Interviewer: The starting design is a nanobody against a DUF2917 domain-containing protein from Micrococcaceae.

The target, possibly one domain of that protein: MFTRQIHPGSARKPARPEPVPNWCTLSKADQIEIQQQGKTIATGRVDILALDGSMLWIHRDTGNGRALFLRSDGVTVYRRPKTGATT

The starting binder: EVQLVESGGGLVQPGGSLRLSCTASGMTSDDYLMGWYRQAPGNQRELAATILDSSTIYYADSVKGRFTISRDKNTVYLQMNSLKPEDTAVYYCHLYDLYDGIIRAPYWGQGTQVTVSS

Structure prediction before any mutation:
Amino acid sequence: MFTRQIHPGSARKPARPEPVPNWCTLSKADQIEIQQQGKTIATGRVDILALDGSMLWIHRDTGNGRALFLRSDGVTVYRRPKTGATT
Amino acid sequence: EVQLVESGGGLVQPGGSLRLSCTASGMTSDDYLMGWYRQAPGNQRELAATILDSSTIYYADSVKGRFTISRDKNTVYLQMNSLKPEDTAVYYCHLYDLYDGIIRAPYWGQGTQVTVSS
Repeated sequence: MFTRQIHPGSARKPARPEPVPNWCTLSKADQIEIQQQGKTIATGRVDILALDGSMLWIHRDTGNGRALFLRSDGVTVYRRPKTGATT
Repeated sequence: EVQLVESGGGLVQPGGSLRLSCTASGMTSDDYLMGWYRQAPGNQRELAATILDSSTIYYADSVKGRFTISRDKNTVYLQMNSLKPEDTAVYYCHLYDLYDGIIRAPYWGQGTQVTVSS
């Protein structure tokens, strides 16, 4: 039976996406959201990234060119679920 | 092999100005970022400014409004105005070679000392 509200560990709790801890795991097709101090400061598609995870350029969703974000800037990157989340 | 030749630097008073330049050679493509990192004593190297083209430019918050990066093909310039003692650092020209949107290993110049002291 499935009548258990069982959650040992509760690892899948957050309704929000988990932060990307290592930016070098991103891909050019990834849609991302950049937050600083809990505020979304940009959204877009990964355009250029450094293999050492130190920097990331995006094409802004607004279409106003590229923006650069550094790991050292204290921003947090979240992958946005793609429409085909089953992919 | 990519080579970076830097010039500029020196000792200036607070409020003064300096202009750095860096010329790159040996690139296998036209697709690369150039710019400047800096490293103050006791600190980690930090990106001060970088440029791909006139619409793709980055400045660190600590230099924004005082430094201007510009580029003419394979030469990058950093105009540093209103210099402060905290700008004292070794400034390294860098080049990030791009391949299909991926930055490969960075290339570095030898570094040039900028000292702001009264």

How does it sit?

Designer: Numbering each chain sequentially, the binder's CDR3 loop makes backbone hydrogen bonds to target Leu49 through Gly101 and Ile103. Binder Leu33 in CDR1 and Thr50, Thr56 and Tyr58 in CDR2 gather around target Trp57, while framework Leu47 meets target Leu70. All structures and outcomes here are computed, not measured.

Interviewer: The first trial makes the binder substitutions Asp53→Gln, Leu98→Ala and Ile102→Val. Asp53 grazes target Arg66, Leu98 touches target Ile48, and Ile102 touches target Leu49 and Leu51. What is the predicted effect on binding?

Designer: Decline. No reliable pose emerges. Shortening two hydrophobic side chains may uncover that greasy stretch of target.

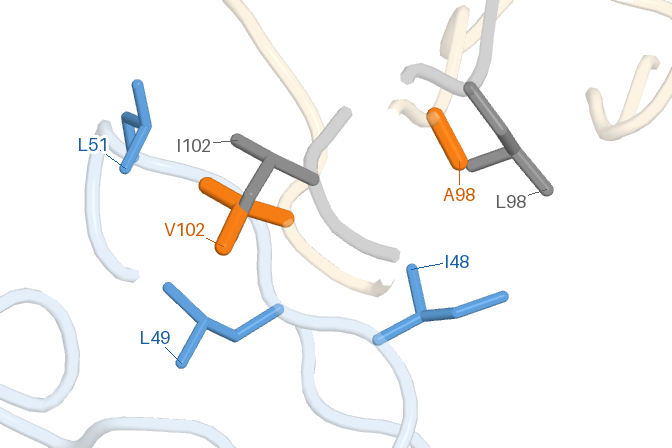
Ile102→Val and Leu98→Ala near target Ile48, Leu49 and Leu51, with old side chains gray, new ones orange and target residues blue. Only one of the repeated predictions is pictured each time, with dashes for its possible hydrogen bonds; the text counts only contacts that most of the models share.

Interviewer: Would Tyr58→Phe, Leu98→His and Ile102→Leu change binding? They alter the same CDR3 contacts, plus Tyr58's with target Trp57, Leu68 and Leu70.

Designer: Yes, predicted binding weakens, and placement is uncertain. Polar histidine may suit target Ile48 poorly, though any of the three could be responsible.

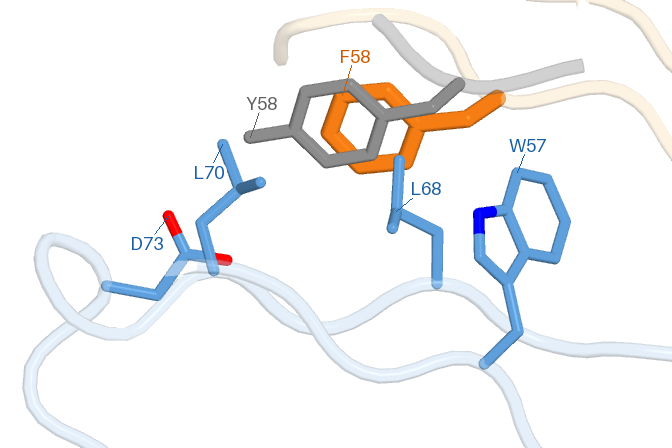
Tyr58→Phe near target Trp57, Leu68, Leu70 and Asp73.

Interviewer: Would Ser55→Asp, Thr56→Ser and Leu98→Ile disrupt binding? Ser55 has no steady partner, Thr56 touches target Trp57 and Arg66, and Leu98 meets target Ile48.

Designer: No, predicted binding improves, making this the running best. Target Arg66 gains a backbone hydrogen bond with Asp55, a hydrogen bond from Ser56 and contact with binder Leu52. Ile98 still meets target Ile48. A better fit around the arginine plausibly helps.

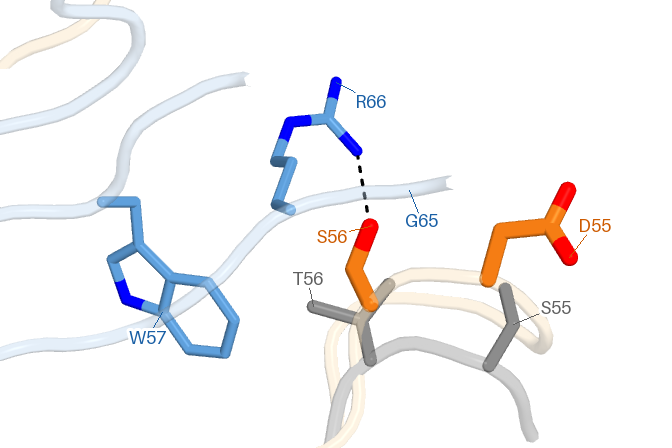
Thr56→Ser and Ser55→Asp near target Trp57, Gly65 and Arg66.

Interviewer: Which way do Ser56→Phe, Tyr58→Arg and Ile103→Thr shift affinity? Ser56 bonds to target Arg66, Tyr58 covers target Leu68 and Leu70, and Ile103 nestles among target Ile48, Leu49, Ala50 and Met55.

Designer: Downward, in the prediction, with no dependable pose. Putting charged or polar groups against both hydrophobic patches is probably costly.

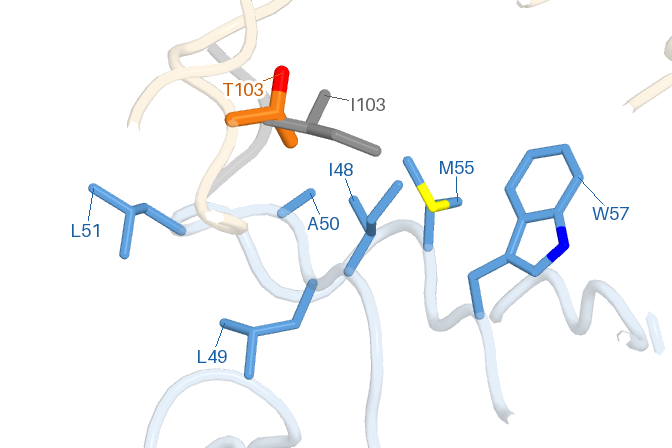
Ile103→Thr near target Ile48, Leu49, Ala50 and Met55.

Interviewer: Suppose someone swaps in Leu52→Ile, Asp55→Asn and Tyr58→Leu. The first two positions engage target Arg66, the third target Leu68 and Leu70. An upgrade?

Designer: No, a predicted downgrade, with contacts unresolved. Losing the negative charge near arginine, or the broad aromatic ring, might explain it.

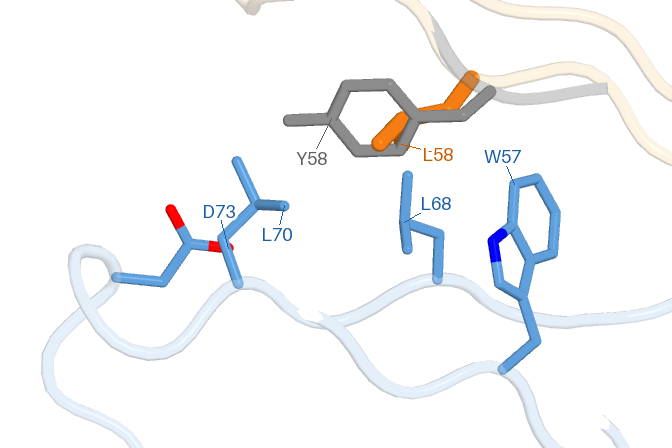
Tyr58→Leu near target Trp57, Leu68, Leu70 and Asp73.

Interviewer: Do Leu52→Ala, Ser56→Glu and Ile103→Met reduce affinity? Leu52 and Ser56 touch target Arg66, and Ile103 occupies the patch around target Met55.

Designer: Yes, predicted affinity falls sharply, and no pose is convincing. Alanine offers less surface, while glutamate and methionine may be too long for their sites.

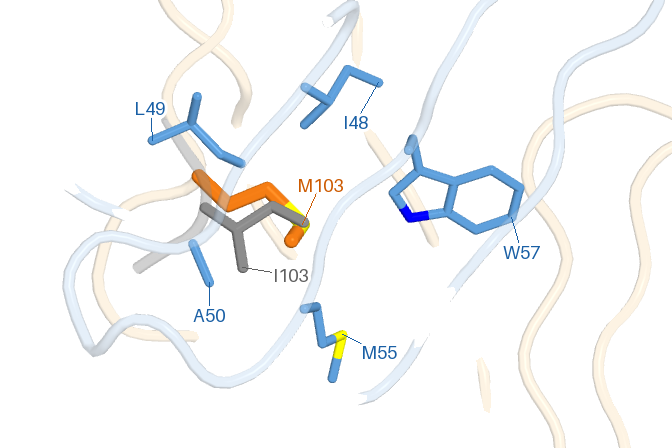
Ile103→Met near target Ile48, Leu49, Ala50 and Met55.

Interviewer: Give me a word for Asp55→His, Gly101→Leu and Ile103→Phe. Asp55's backbone bonds to target Arg66, and the other two bond to target Leu49.

Designer: Decline, as modelled. The binder's position is unclear, but bulkier side chains could hold the paired backbones apart.

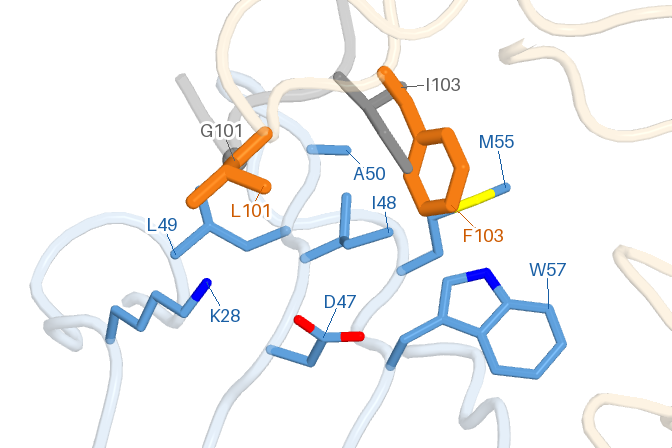
Ile103→Phe and Gly101→Leu near target Lys28, Leu49 and Met55.

Interviewer: Would Leu52→Ile, Asp100→Asn and Gly101→Thr make a difference? Leu52 touches target Arg66, Asp100 has no lasting contact, and Gly101 bonds to target Leu49.

Designer: Yes, predicted binding strengthens, and all three carry forward. Ile52 adds target Trp57, and Thr101 reaches target Lys28 while keeping its backbone bond. Asn100 remains unpartnered. Binder Ser56 also gains packing against Trp57, while binder Leu33 loses it. The added contacts may outweigh that loss.

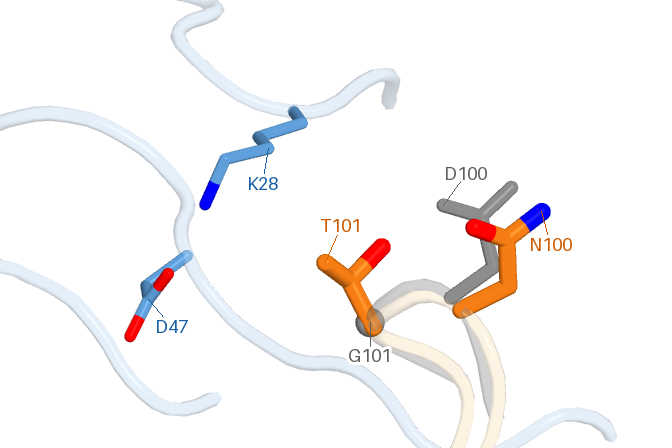
Gly101→Thr and Asp100→Asn near target Lys28 and Asp47.

Interviewer: Would Leu33→Phe, Tyr96→Gln and Ile103→Val disrupt binding? Leu33 now only brushes target Trp57, while Tyr96 and Ile103 both touch target Met55.

Designer: No, computed binding improves, giving a new running best. Phe33 rests against target Trp57, Gln96 has no steady partner, and Val103 keeps target Leu49, Ala50 and Met55. Binder Asp55 gains target Arg60 and Asn64, while binder Ser56 leaves Trp57 and shifts its bond to target Arg66's backbone. Aromatic packing may help, though its effect is not isolated.

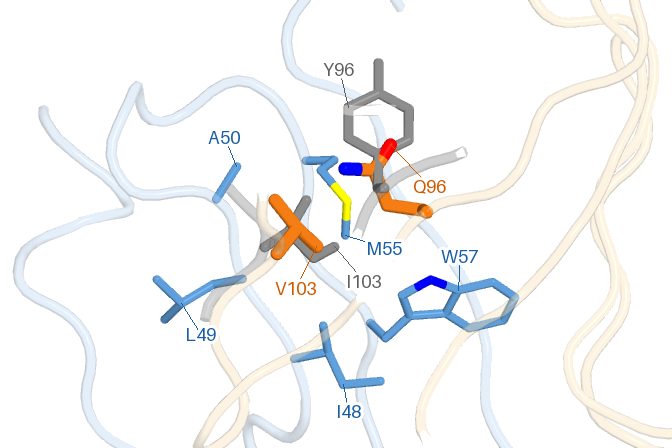
Ile103→Val and Tyr96→Gln near target Leu49, Ala50 and Met55.

Interviewer: Where do Ile52→Val, Asp55→Lys and Tyr58→Ile send affinity? Ile52 touches target Trp57 and Arg66, and Asp55 engages target Arg60, Asn64 and Arg66. Tyr58 now hydrogen-bonds to target Asp73 besides covering the leucines.

Designer: Steeply downward, by prediction, without a trustworthy pose. Lysine may be repelled by the arginines, and isoleucine cannot supply tyrosine's hydrogen bond.

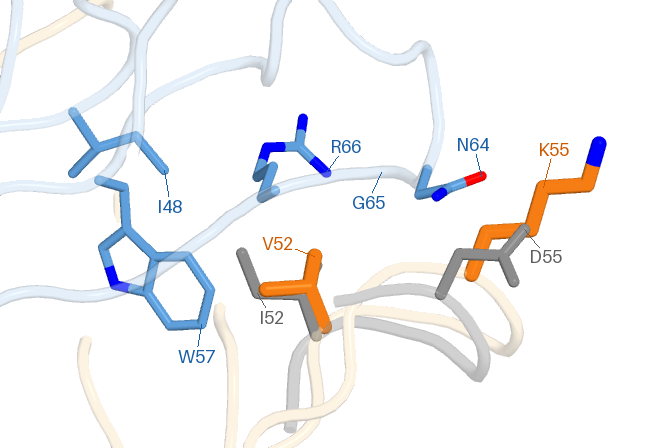
Asp55→Lys and Ile52→Val near target Trp57, Asn64 and Arg66.

Interviewer: Would Asp53→Glu, Asp55→Tyr and Thr101→Trp be an upgrade? Asp53 forms a salt bridge with target Arg66, Asp55 bonds to both target arginines, and Thr101 touches target Lys28.

Designer: No, more of a wash in predicted binding, so the running best stays. Trp101 spreads across target Ser27, Lys28, Val46 and Leu49, but Glu53 loses the salt bridge and Tyr55 only skims the surface. Gains and losses may cancel.

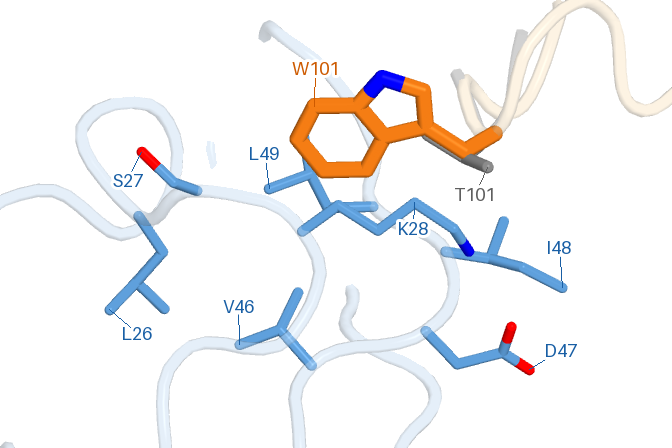
Thr101→Trp near target Ser27, Lys28, Val46 and Leu49.

Interviewer: Do Thr50→Leu, Tyr58→Thr and Thr101→Ile reduce affinity? On the target, Thr50 meets Trp57, Tyr58 meets Leu68, Leu70 and Asp73, and Thr101 meets Lys28.

Designer: Yes, the predicted drop is large. Leu50 adds target Leu68, and Ile101 adds packing against target Leu49. Thr58 touches target Leu68 and bonds to its backbone, but loses Leu70 and Asp73. The extra packing apparently cannot replace tyrosine's reach.

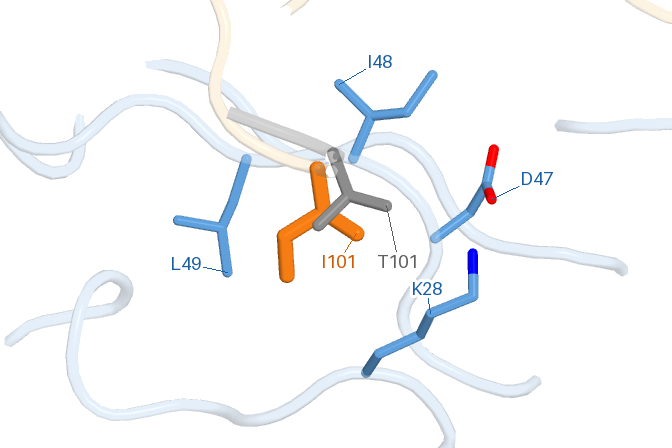
Thr101→Ile near target Lys28, Asp47, Ile48 and Leu49.

Interviewer: What is your word for Phe33→Tyr and Thr101→Ser? Phe33 lies against target Trp57, and Thr101 against target Lys28.

Designer: Improvement, as predicted binding goes, and both are kept. Tyr33 adds a hydrogen bond to target Trp57 while preserving the packing. Ser101 bonds to target Lys28 and the backbone of target Asp47, and stays paired with Leu49. Well-placed hydroxyls probably help at one or both sites, although binder Asp53 loses its salt bridge.

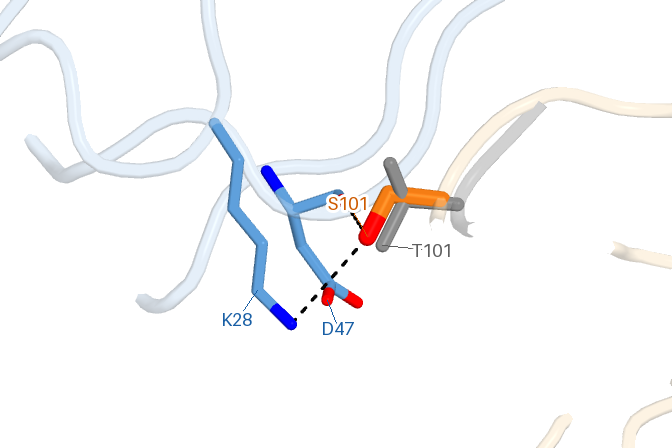
Thr101→Ser near target Lys28 and Asp47.

Interviewer: Would Tyr33→Trp, Ser56→Gln and Tyr58→Ile disrupt binding? The current residues hydrogen-bond to target Trp57, Arg66 and Asp73, respectively.

Designer: Yes, severely in the prediction, leaving no clear pose. Each substitution removes a bonding hydroxyl, and the larger residues may also crowd the interface.

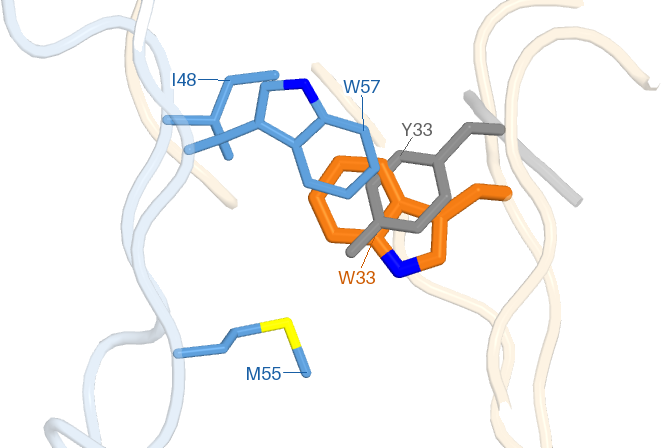
Tyr33→Trp near target Ile48, Met55 and Trp57.

Interviewer: Predict the direction for Tyr58→Ala, Ile98→Leu and Val103→Asp. Tyr58 holds target Leu68, Leu70 and Asp73, Ile98 touches target Ile48, and Val103 covers target Leu49, Ala50 and Met55.

Designer: Downward; expected affinity drops greatly. The pose is unresolved, but removing a ring and burying a charge would both plausibly hurt.

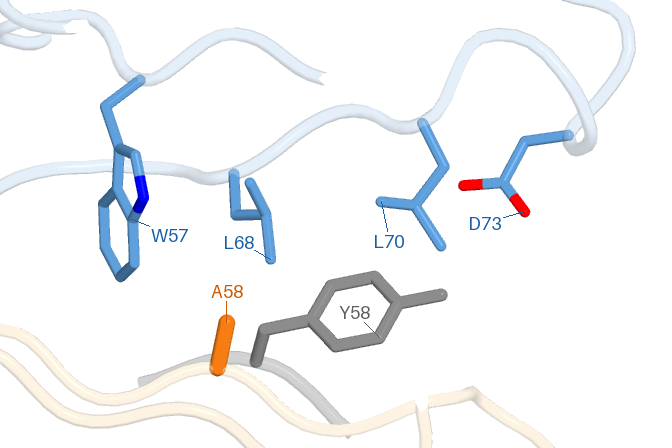
Tyr58→Ala near target Trp57, Leu68, Leu70 and Asp73.

Interviewer: Are Ile52→Val and Ile57→Trp an upgrade? Binder Ile52 rests on target Trp57 and Arg66, which binder Ile57 only grazes.

Designer: No, a predicted downgrade. Val52 keeps target Trp57 but loses Arg66, and the new tryptophan still only grazes both. Valine may be too short to bridge them.

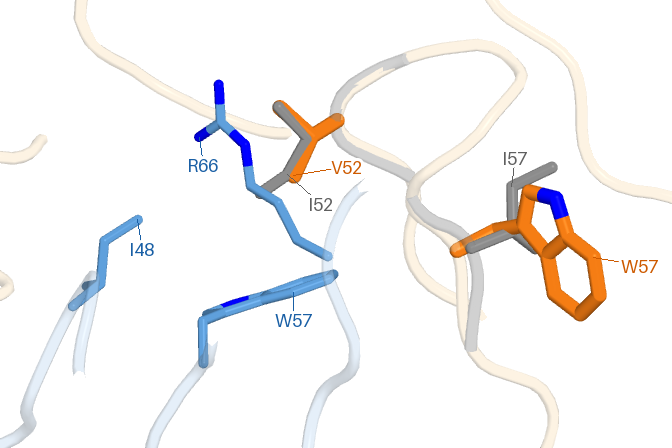
Ile52→Val and Ile57→Trp near target Ile48, Trp57 and Arg66.

Interviewer: Do Ile52→Pro, Tyr58→Leu and Ser101→Met reduce affinity? Ile52 makes that bridge, Tyr58 bonds to target Asp73, and Ser101 to target Lys28, Asp47 and Leu49.

Designer: Yes, modelled affinity falls a long way, with no settled placement. Proline could distort CDR2, and neither leucine nor methionine replaces a hydroxyl's bonds.

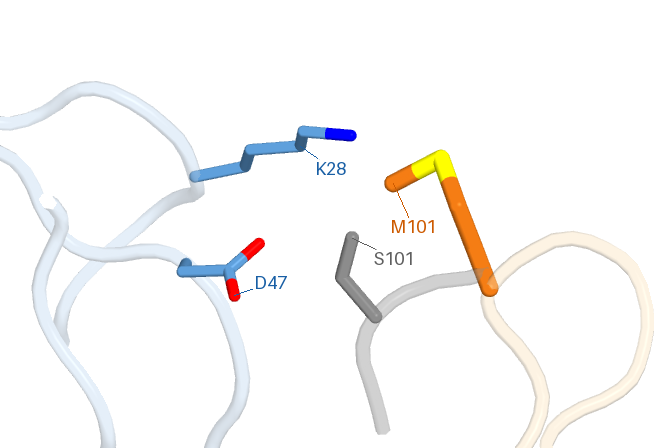
Ser101→Met near target Lys28 and Asp47, with the variant laid onto the earlier design's pose.

Interviewer: Would Ser56→Thr and Ser101→Gly alter binding? Ser56 bonds to target Arg66's backbone, and Ser101's side chain to target Lys28 and Asp47.

Designer: Yes, predicted binding is much weaker, and the pose is doubtful. Glycine has no hydroxyl, and threonine's methyl may crowd the current CDR2 arrangement. Both occur in the starting design, so their cost may depend on the surrounding substitutions.

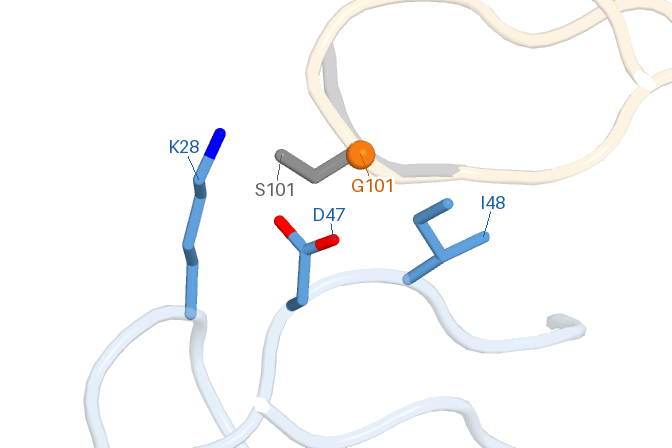
Ser101→Gly near target Lys28, Asp47 and Ile48.

Interviewer: Would Tyr33→Leu, Asp55→Leu and Ser56→His disrupt binding? Tyr33 engages target Trp57, Asp55 target Arg60 and Asn64, and Ser56 target Arg66.

Designer: Yes, computed binding suffers badly. Leu33 merely brushes target Met55, and Leu55 target Arg66. His56 bonds to target Asp47 and touches Trp57 and Arg66, but binder Tyr58 loses its bond to target Asp73. The new contacts seem too little compensation.

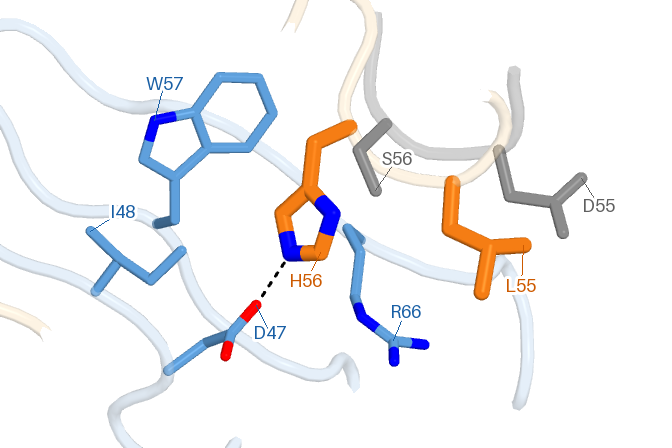
Ser56→His and Asp55→Leu near target Asp47, Trp57 and Arg66, with the old binder laid onto the new pose.

Interviewer: Which design is best overall?

Designer: The one that gains Tyr33 and Ser101. Relative to the start, it carries Leu33→Tyr, Leu52→Ile, Ser55→Asp, Thr56→Ser, Tyr96→Gln, Leu98→Ile, Asp100→Asn, Gly101→Ser and Ile103→Val. Its predicted binding is far better, and its interface is confidently modelled.

Its sequence: EVQLVESGGGLVQPGGSLRLSCTASGMTSDDYYMGWYRQAPGNQRELAATIIDSDSIYYADSVKGRFTISRDKNTVYLQMNSLKPEDTAVYYCHLQDIYNSIVRAPYWGQGTQVTVSS

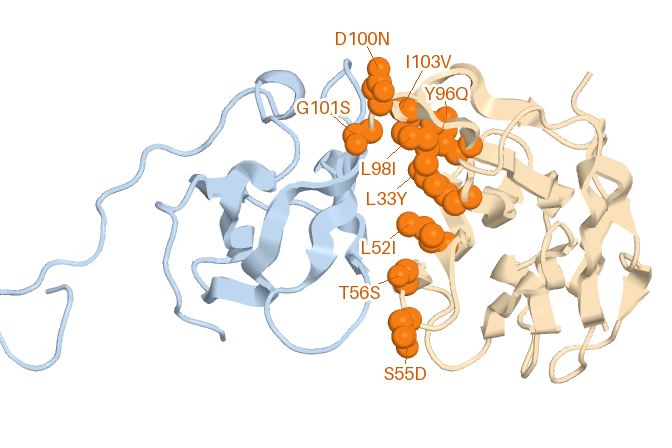
The final complex, with the target pale blue, the binder pale orange and side chains that differ from the start as orange spheres.

Interviewer: What does this target want from a binder?

Designer: The predictions favor a CDR3 backbone paired with target Leu49. Branched hydrophobic residues, binder Ile98, Ile102 and Val103, cover target Ile48 through Leu51 and Met55, while small, polar Ser101 bonds to target Lys28 and Asp47.

Around target Trp57 and Arg66, they favor binder Tyr33 for its ring and hydroxyl, Ile52 as a bridge, and compact Ser56, with Asp55 beside target Arg60 and Asn64. Binder Tyr58 covers target Leu68 and Leu70 and bonds to Asp73, and every variant replacing it fares worse.

They disfavor polar residues at binder position 103, lysine at 55, shorter side chains at 52 and bulk at 56. Because the substitutions always come in groups, each of these preferences is an inference.